Interviewer: The target is bacterial D-aminoacyl-tRNA deacylase.

Target sequence: MRAFVQRVTQASVAVAKEDYERSIEQGFLIFFGVSAFDTEEDYQFILRKIKSLRIFSDEDGKMNLSLKQVNGEILLVSQFTLYGSVKNNNRPSFTNSANPTMATMYYERLISDLSLDYTVKTGIFGADMKVSLLNDGPVSILIDSKEA

Starting minibinder: DDPVTVDDDGNSVATLPDGSELRFRLDVETVSGPPSDADIPDNVTESDVIAALFEYAMAKLSGASPEIVANYRRFFRRVLRRWRRQRAAQ

This is the structural model for those sequences.
Amino acid sequence: MRAFVQRVTQASVAVAKEDYERSIEQGFLIFFGVSAFDTEEDYQFILRKIKSLRIFSDEDGKMNLSLKQVNGEILLVSQFTLYGSVKNNNRPSFTNSANPTMATMYYERLISDLSLDYTVKTGIFGADMKVSLLNDGPVSILIDSKEA
Amino acid sequence: DDPVTVDDDGNSVATLPDGSELRFRLDVETVSGPPSDADIPDNVTESDVIAALFEYAMAKLSGASPEIVANYRRFFRRVLRRWRRQRAAQ
């Protein structure tokens, strides 16, 4: 399971086809991906790491502050193609990606669980999304539950 | 070769160090310049390399100036080089 976390001063997601837009100010833009082999342990690892990240600058300019300490928001976007591969033949393969039902289940859980502690705004799962952001830094963290 | 390309469907394609690919569709605006070499971790992980590659991919696709894109590419290459040197020393 993967979460790509971007520290932002602002971010937005738009789905023109649905006349849909959501935006955040300072916080995390998170791209979330689920593999076919992900388990409850993988999910809990991702959730814990997102909540424990200290990547906001303190008074001394050191990255010691959490999202909660800066009253930051989350823009959470599903990115089901994060596990693409072409190793097996002449065309792209998504054999390591979860099916849409499994991916939707973990995505909706992550929204619910993070919403207990944070303001969470979302895209539309599986839609053609236009994401806009102002990187803060940039600071980008890949959280990968399969990486030791 | 550039590890960040666009496929015929308009998806961004980032080739990881193991030859696998990340495919994503993003329209991204990048305002800040790349991190300095001082921002590279003392112990670089594969996740750090993939994160730097993703930042470069976002910069390349966002319509950032050629100078900004080149700075992100240079940072990614420095992170990748340090990671390879660490592995060679193990």
């Amino acid at each position: 399971m993967r979460a790509f976390v971007q520290r932002v001063t602002q971010a937005s997601v738009a789905v023109a086809k649905e006349d849909y837009e959501r935006s955040i100010e300072q916080g995390f833009l998170i791209f979330f991906g689920v593999s076919a082999f992900d388990t409850e342990e993988d999910y809990q690892f991702i959730l814990r790491k997102i909540k424990s990240l200290r990547i906001f600058s303190d008074e001394d300019g050191k990255m010691n502050l959490s999202l909660k300490q800066v009253n930051g928001e989350i823009l959470l976007v599903s990115q089901f193609t994060l596990y693409g591969s072409v190793k097996n033949n002449n065309r792209p393969s998504f054999t390591n990606s979860a099916n849409p039902t499994m991916a939707t289940m973990y995505y909706e859980r992550l929204i619910s669980d993070l919403s207990l502690d944070y303001t969470v705004k979302t895209g539309i799962f599986g839609a053609d999304m236009k994401v806009s952001l102002l990187n803060d830094g940039p600071v980008s963290i890949l959280i990968d539950s399969k990486e030791a | 070769d550039d590890p960040v390309t666009v496929d015929d469907d308009g998806n961004s394609v980032a080739t990881l160090p193991d030859g696998s690919e990340l495919r994503f569709r993003l329209d991204v605006e990048t305002v800040s310049g790349p991190p300095s070499d001082a921002d590279i971790p003392d112990n670089v992980t594969e996740s750090d390399v993939i994160a730097a590659l993703f930042e470069y991919a976002m910069a390349k696709l966002s319509g950032a100036s050629p100078e900004i894109v080149a700075n992100y590419r240079r940072f990614f290459r420095r992170v990748l080089r340090r990671w390879r040197r660490q592995r060679a020393a193990q």

Designer: Every structure and every shift in binding here is computed by a prediction model, not measured.

Interviewer: What happens when the binder takes E29Q, I50V and F54Y together?

Designer: That variant ranks worse than the starting design, which remains our reference. In the binder's first helix, I50 rests on target L142 and F54 on target F4 and F31, while E29, on a strand, only grazes target L133 and L134. The variant has no reliable placement. Shortening one hydrophobic side chain and adding a hydroxyl to another may spoil the fit, but the three changes can't be separated.

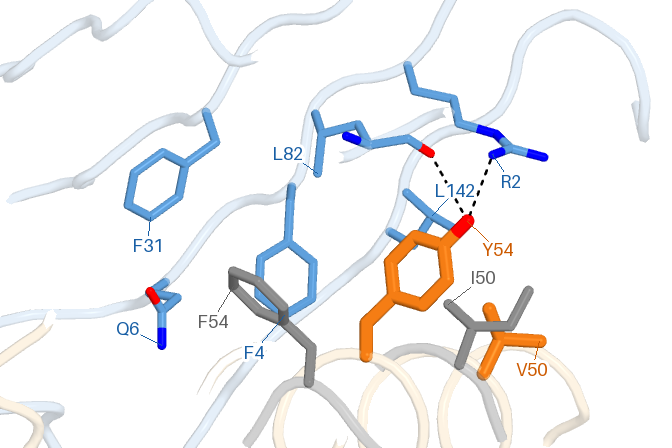
F54Y and I50V near target F4, F31 and L142, with old side chains in gray, new ones in orange and target residues in blue. These views use one predicted model apiece and draw its polar contacts as dashes; the discussion ignores those that don't recur across predictions.

Interviewer: And R81E, in the binder's second helix?

Designer: The ranking is about the same, so the reference stays. Neither arginine nor glutamate holds a steady contact there, which probably explains why reversing the charge is tolerated. Elsewhere, binder E29 gains packing and a hydrogen bond with target S132, to no clear benefit.

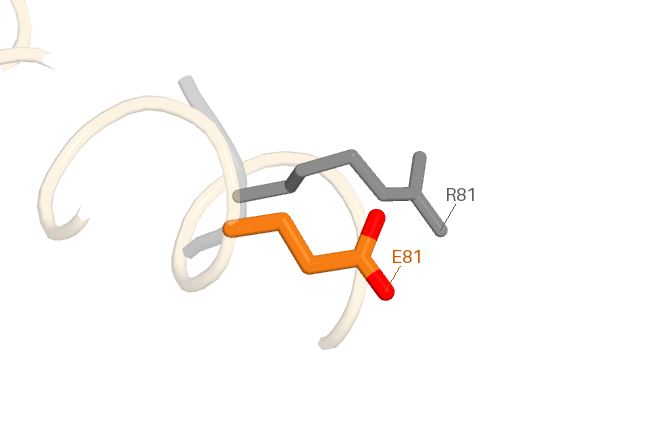
R81E, with no target residue close enough to be drawn.

Interviewer: What does F24Y do on the binder's third strand?

Designer: It comes out behind in the prediction and is dropped. F24 only brushes target Q79 and T81, yet with tyrosine the model can't settle on a binding arrangement. The added hydroxyl may be awkward to accommodate, though such faint contacts explain little.

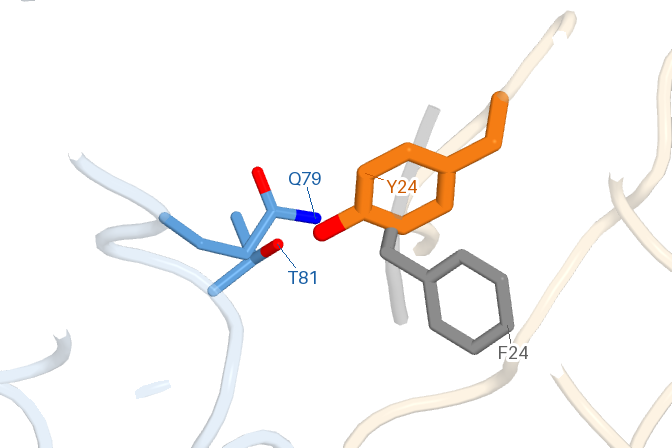
F24Y near target Q79 and T81, with the variant laid onto the reference pose.

Interviewer: How about R23E, S47N and Q86E?

Designer: Together they are predicted to diminish binding, and we keep the reference. Binder R23 makes a backbone hydrogen bond to target T81 and lies against P92 and F94. Binder S47 hydrogen-bonds to target E147, while binder Q86 has no lasting partner. The variant's placement is uncertain. Disturbing either contacting residue could be responsible, but neither change is isolated.

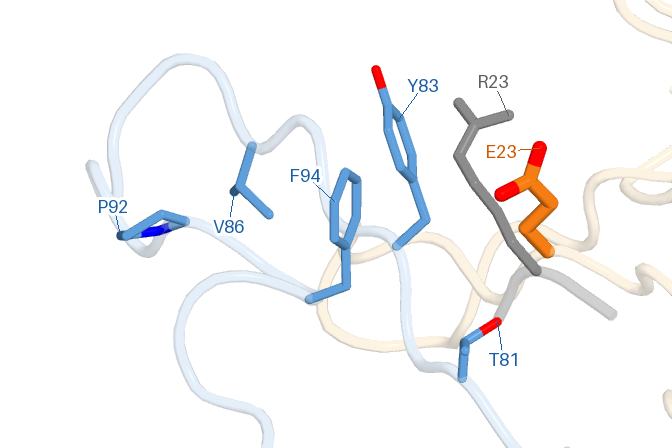
R23E beside target T81, P92 and F94.

Interviewer: What about E55R alone?

Designer: By the model, it is less likely to bind, so it isn't kept. Binder E55, in the first helix, packs against target P138 and S140 and hydrogen-bonds to both the side chain and backbone of S140. With arginine, no dependable pose emerges. Glutamate accepts hydrogen bonds, whereas arginine is a longer, positively charged donor, so it probably can't fill the same role.

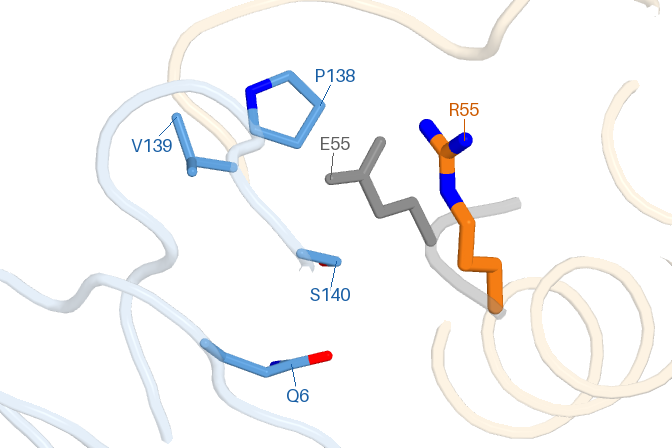
E55R beside target Q6, P138 and S140.

Interviewer: What comes of S32F and G33R in the binder's loop?

Designer: They leave the prediction essentially level, and the reference stands. Both original residues skim the target around G137 and P138. F32 only grazes target N135, while R33 makes a backbone hydrogen bond to it. Binder L26 also reaches target Q79, and binder E29 gains a salt bridge with target K130 and a backbone hydrogen bond to S132. However, binder E55 loses its packing on target P138. Added contacts don't guarantee a better ranking.

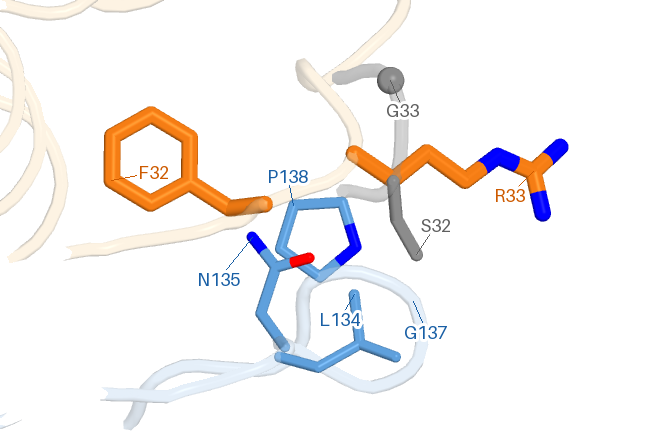
G33R and S32F near target N135, G137 and P138.

Interviewer: And the two strand changes L22M and E29L?

Designer: Predicted binding hardly moves, so neither is adopted. Methionine rests on target L82 just as leucine does, a like-for-like hydrophobic swap. Binder L29 packs against target S132, where E29 only brushes L133 and L134. This suggests that position 29 doesn't depend on its charge.

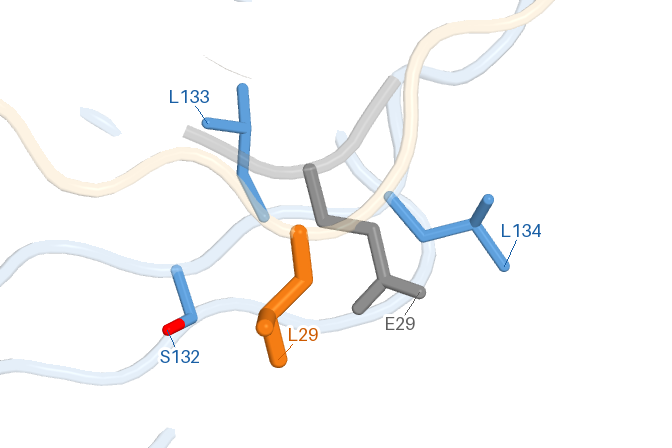
E29L beside target S132, L133 and L134.

Interviewer: Where do D1Q, V28F and S32F land?

Designer: Far behind in the prediction, so the reference holds. Binder D1 has no steady contact, S32 sits lightly by target N135, G137 and P138, and V28 packs against target L133. The model can't place the variant convincingly. Since S32F is tolerated alongside G33R, I suspect V28F, whose ring may crowd a site that suits valine, but that is an inference.

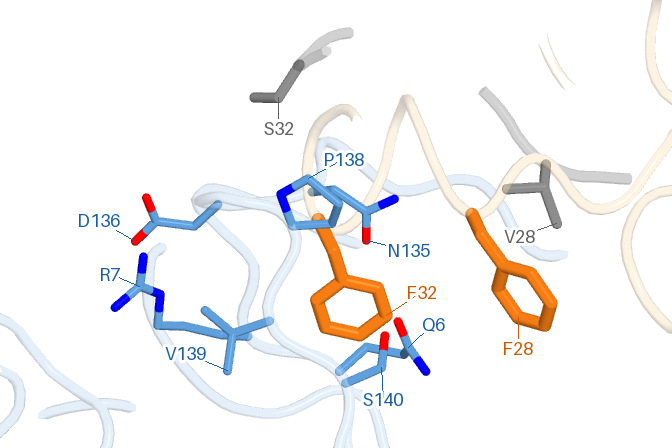
S32F and V28F near target Q6, N135 and P138, with the variant laid onto the reference pose.

Interviewer: Suppose E29Q, E46L and E55R come together?

Designer: The combination ranks worse and is set aside. Binder E29 has only glancing contacts, E46 lies near the like-charged target E147, and E55 hydrogen-bonds to target S140. No trustworthy pose remains. Leucine at 46 could relieve repulsion, but E55R ranks worse by itself and may mask any benefit.

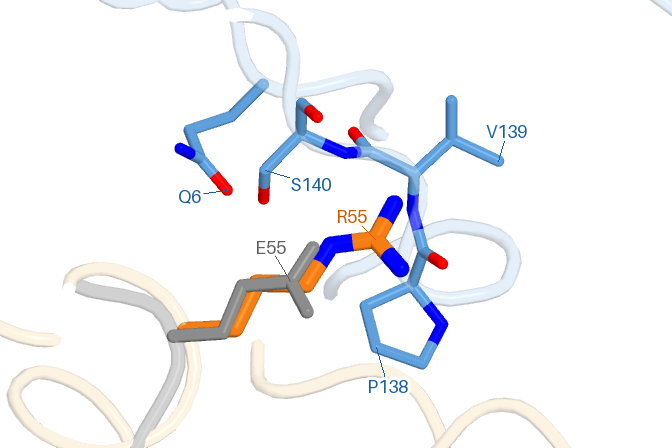
E55R near target Q6, P138 and S140, with the variant laid onto the reference pose.

Interviewer: What about V31S in the binder's loop?

Designer: It is predicted to diminish binding, leaving the reference in place. V31 has no consistent target contact, yet the serine variant lacks a well-defined placement. The contacts don't explain this result.

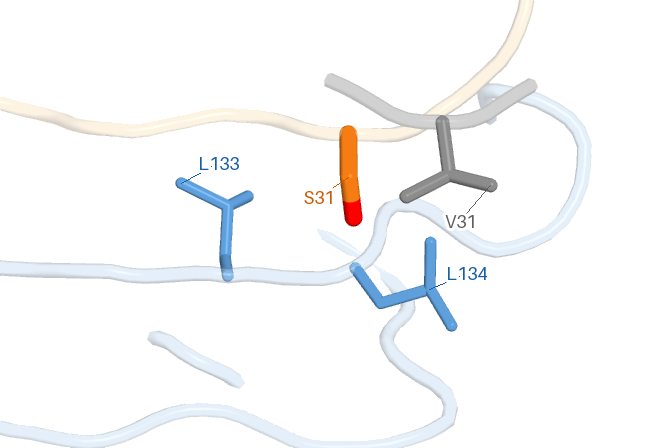
V31S near target L133 and L134.

Interviewer: How do D18H and E46S fare?

Designer: They rank far worse and aren't carried forward. Binder D18 sits in a loop without a steady partner, and E46 is the helix residue close to target E147. Removing that like-charge pairing might be expected to help, yet the variant finds no reliable pose. The contacts offer no reason, and either change could be responsible.

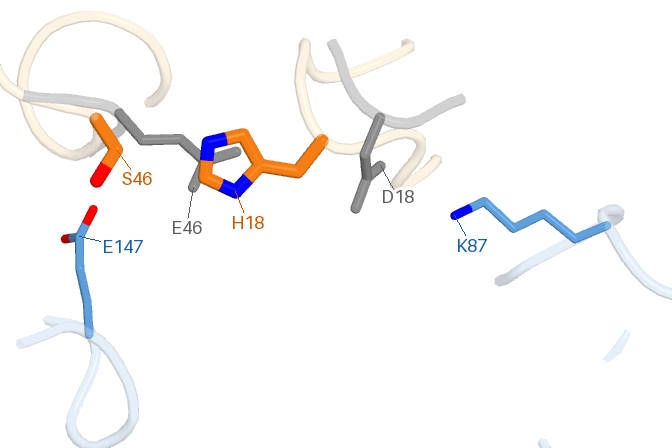
D18H and E46S with target K87 and E147, the variant laid onto the reference pose.

Interviewer: And F54L in the first helix?

Designer: It is predicted to boost binding and becomes the reference. Binder F54 packs against target F4 and F31, while leucine keeps only F4. Binder M58, a helical turn along, now reaches both rings, although binder E55 loses its packing on target P138. The smaller hydrophobic side chain may let the helix settle so that methionine shares the patch. That would also fit the earlier result with bulky tyrosine, though other changes accompany it there.

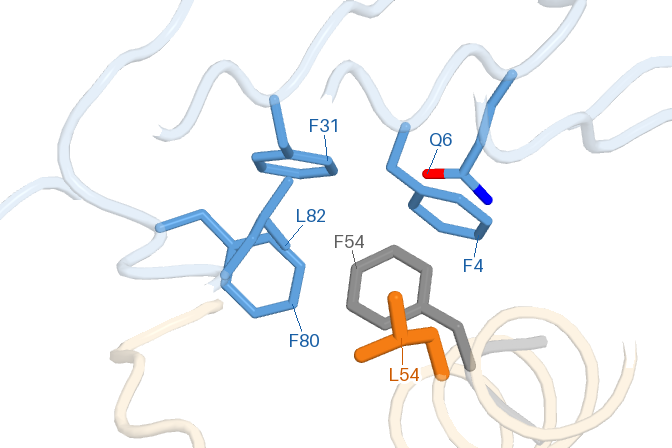
F54L among target F4, F31 and L82.

Interviewer: With L54 in place, what do E29P and S47P do?

Designer: By the model, that variant is far less likely to bind, so the reference is unchanged. Binder E29 grazes target L133 and L134, while S47 now packs against target L142 and hydrogen-bonds to E147, including through the backbone. The proline variant can't be positioned with confidence. Proline lacks a backbone NH and tends to disrupt both strands and helices, so either change could do damage.

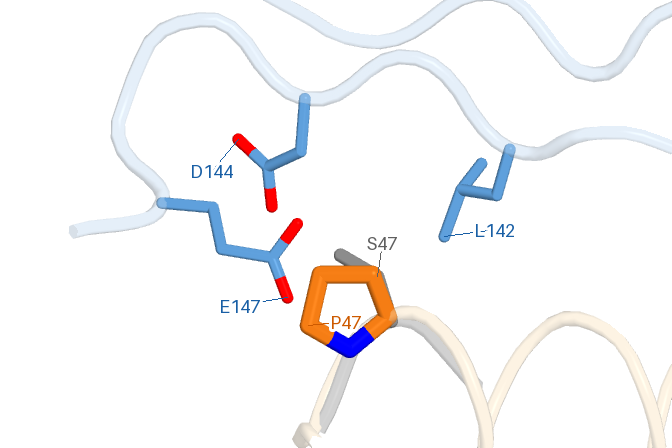
S47P near target L142, D144 and E147, with the variant laid onto the reference pose.

Interviewer: How about G33M with A51M?

Designer: The pair comes out far behind in the prediction and is discarded. Binder G33 lightly touches target G137 and P138, and A51 does the same with target F4 and L142. The model finds no convincing arrangement with the methionines. Position 33 has already accepted a long arginine, so crowding at 51, where the helix faces the target's sheet, seems likelier, though unproven.

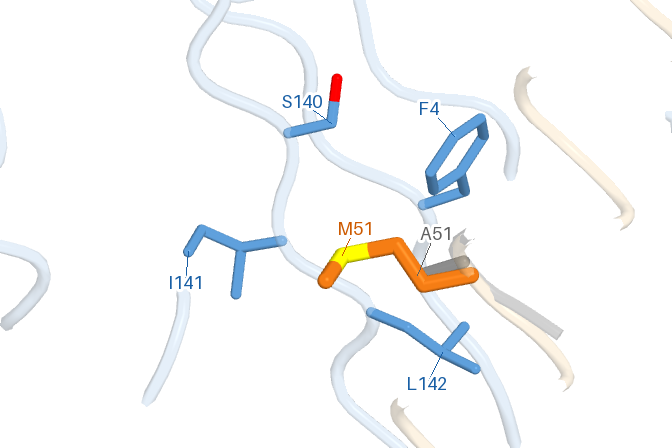
A51M facing target F4, S140 and L142.

Interviewer: What happens with V31Q and G33R?

Designer: This variant ranks far better and takes over as the reference. In this reference-to-variant comparison, binder V31 starts out resting on target L134. Glutamine keeps that contact and adds backbone-to-backbone hydrogen bonds with target L133 and N135. Where G33 only skims the target, R33 hydrogen-bonds to the backbone of G137 and packs against P138.

Binder E29 also pairs its backbone with target V131, and binder V28 moves from target L133 to F31 and V131. Binder R23 loses its backbone bond to target T81, and binder M58 leaves target Q6. The binder seems to pair along the edge of the target's sheet. Glutamine may suit that extended shape better than the serine tried earlier, but neither change can take sole credit.

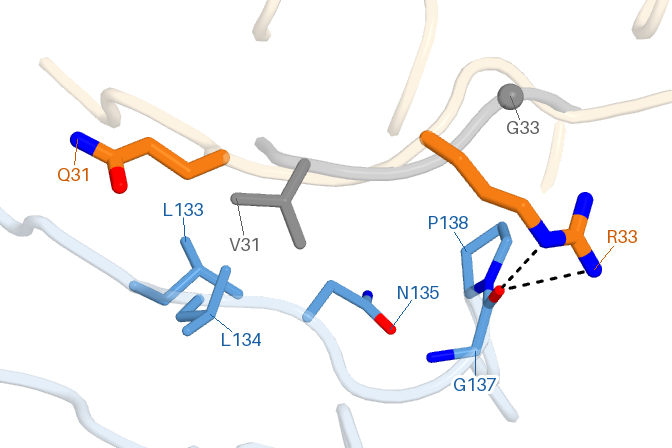
V31Q and G33R along target L133, L134, N135, G137 and P138.

Interviewer: And R23L, F24W and F76A on top of that?

Designer: They are predicted to boost binding greatly, and all three are kept. Binder R23 by now only brushes target T81 and L82, and leucine has no steady contact. Neither does binder position 76, before or after. F24 grazes target Q79 and T81, whereas W24 packs against target F31, Q79 and L82.

Nearby, binder S20 settles against target G84 and S85, and binder E21 pairs its backbone with S85, while binder Q31 loses its backbone bond to target N135. Tryptophan's broader ring plausibly reaches a hydrophobic patch that phenylalanine misses and tyrosine's hydroxyl wouldn't suit, though the changes aren't isolated.

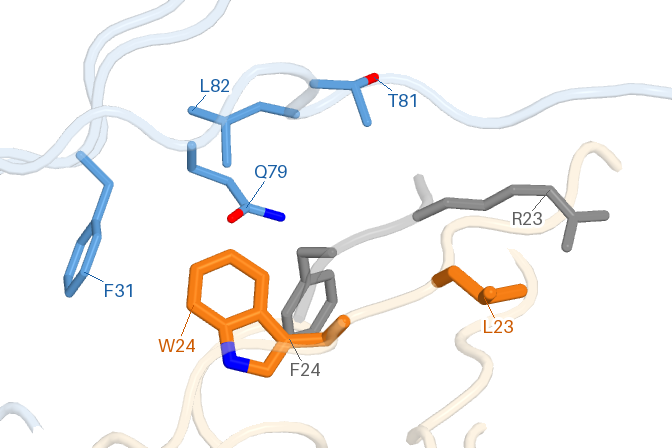
F24W and R23L near target F31, Q79, T81 and L82.

Interviewer: Which design is best overall?

Designer: That one, carrying R23L, F24W, V31Q, G33R, F54L and F76A. It ranks far better than the start, and its predicted interface is confident.

Final sequence: DDPVTVDDDGNSVATLPDGSELLWRLDVETQSRPPSDADIPDNVTESDVIAALLEYAMAKLSGASPEIVANYRRFARRVLRRWRRQRAAQ

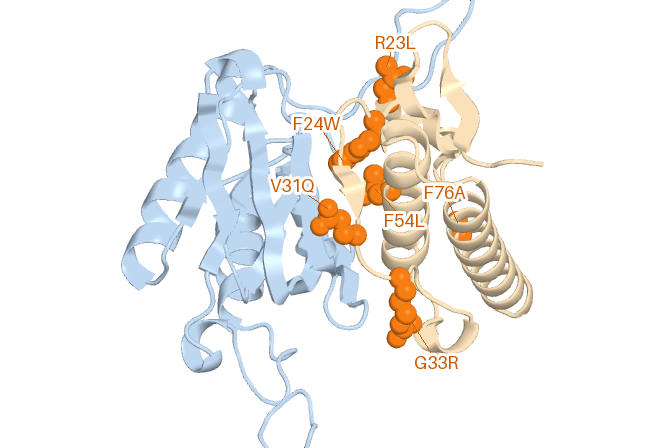
The whole final complex, with the target in pale blue, the binder in pale orange and side chains that differ from the start as orange spheres.

Interviewer: So what does this target want from a binder?

Designer: The predictions favor hydrophobic cover for target F4, F31 and L82, supplied by binder L22, W24, L26, V28, A51, L54 and M58, with I50 against target L142. Size appears to matter: a broad ring at 24, leucine over phenylalanine at 54, and probably compact residues at 28 and 51.

They also favor backbone pairing, with binder D27, E29 and Q31 along target V131 and L133, and binder E21 against target S85. Polar side chains complete the interface: binder Q31 bonds to target S132, R33 to the backbone of G137, S47 to E147, and E55 to Q6 and S140.

The clearest single changes to avoid are arginine at binder position 55, tyrosine at 24 and serine at 31. Prolines in the pairing strand or first helix, and extra bulk at 28 or 51, also look unfavorable, though that evidence comes only from combined changes.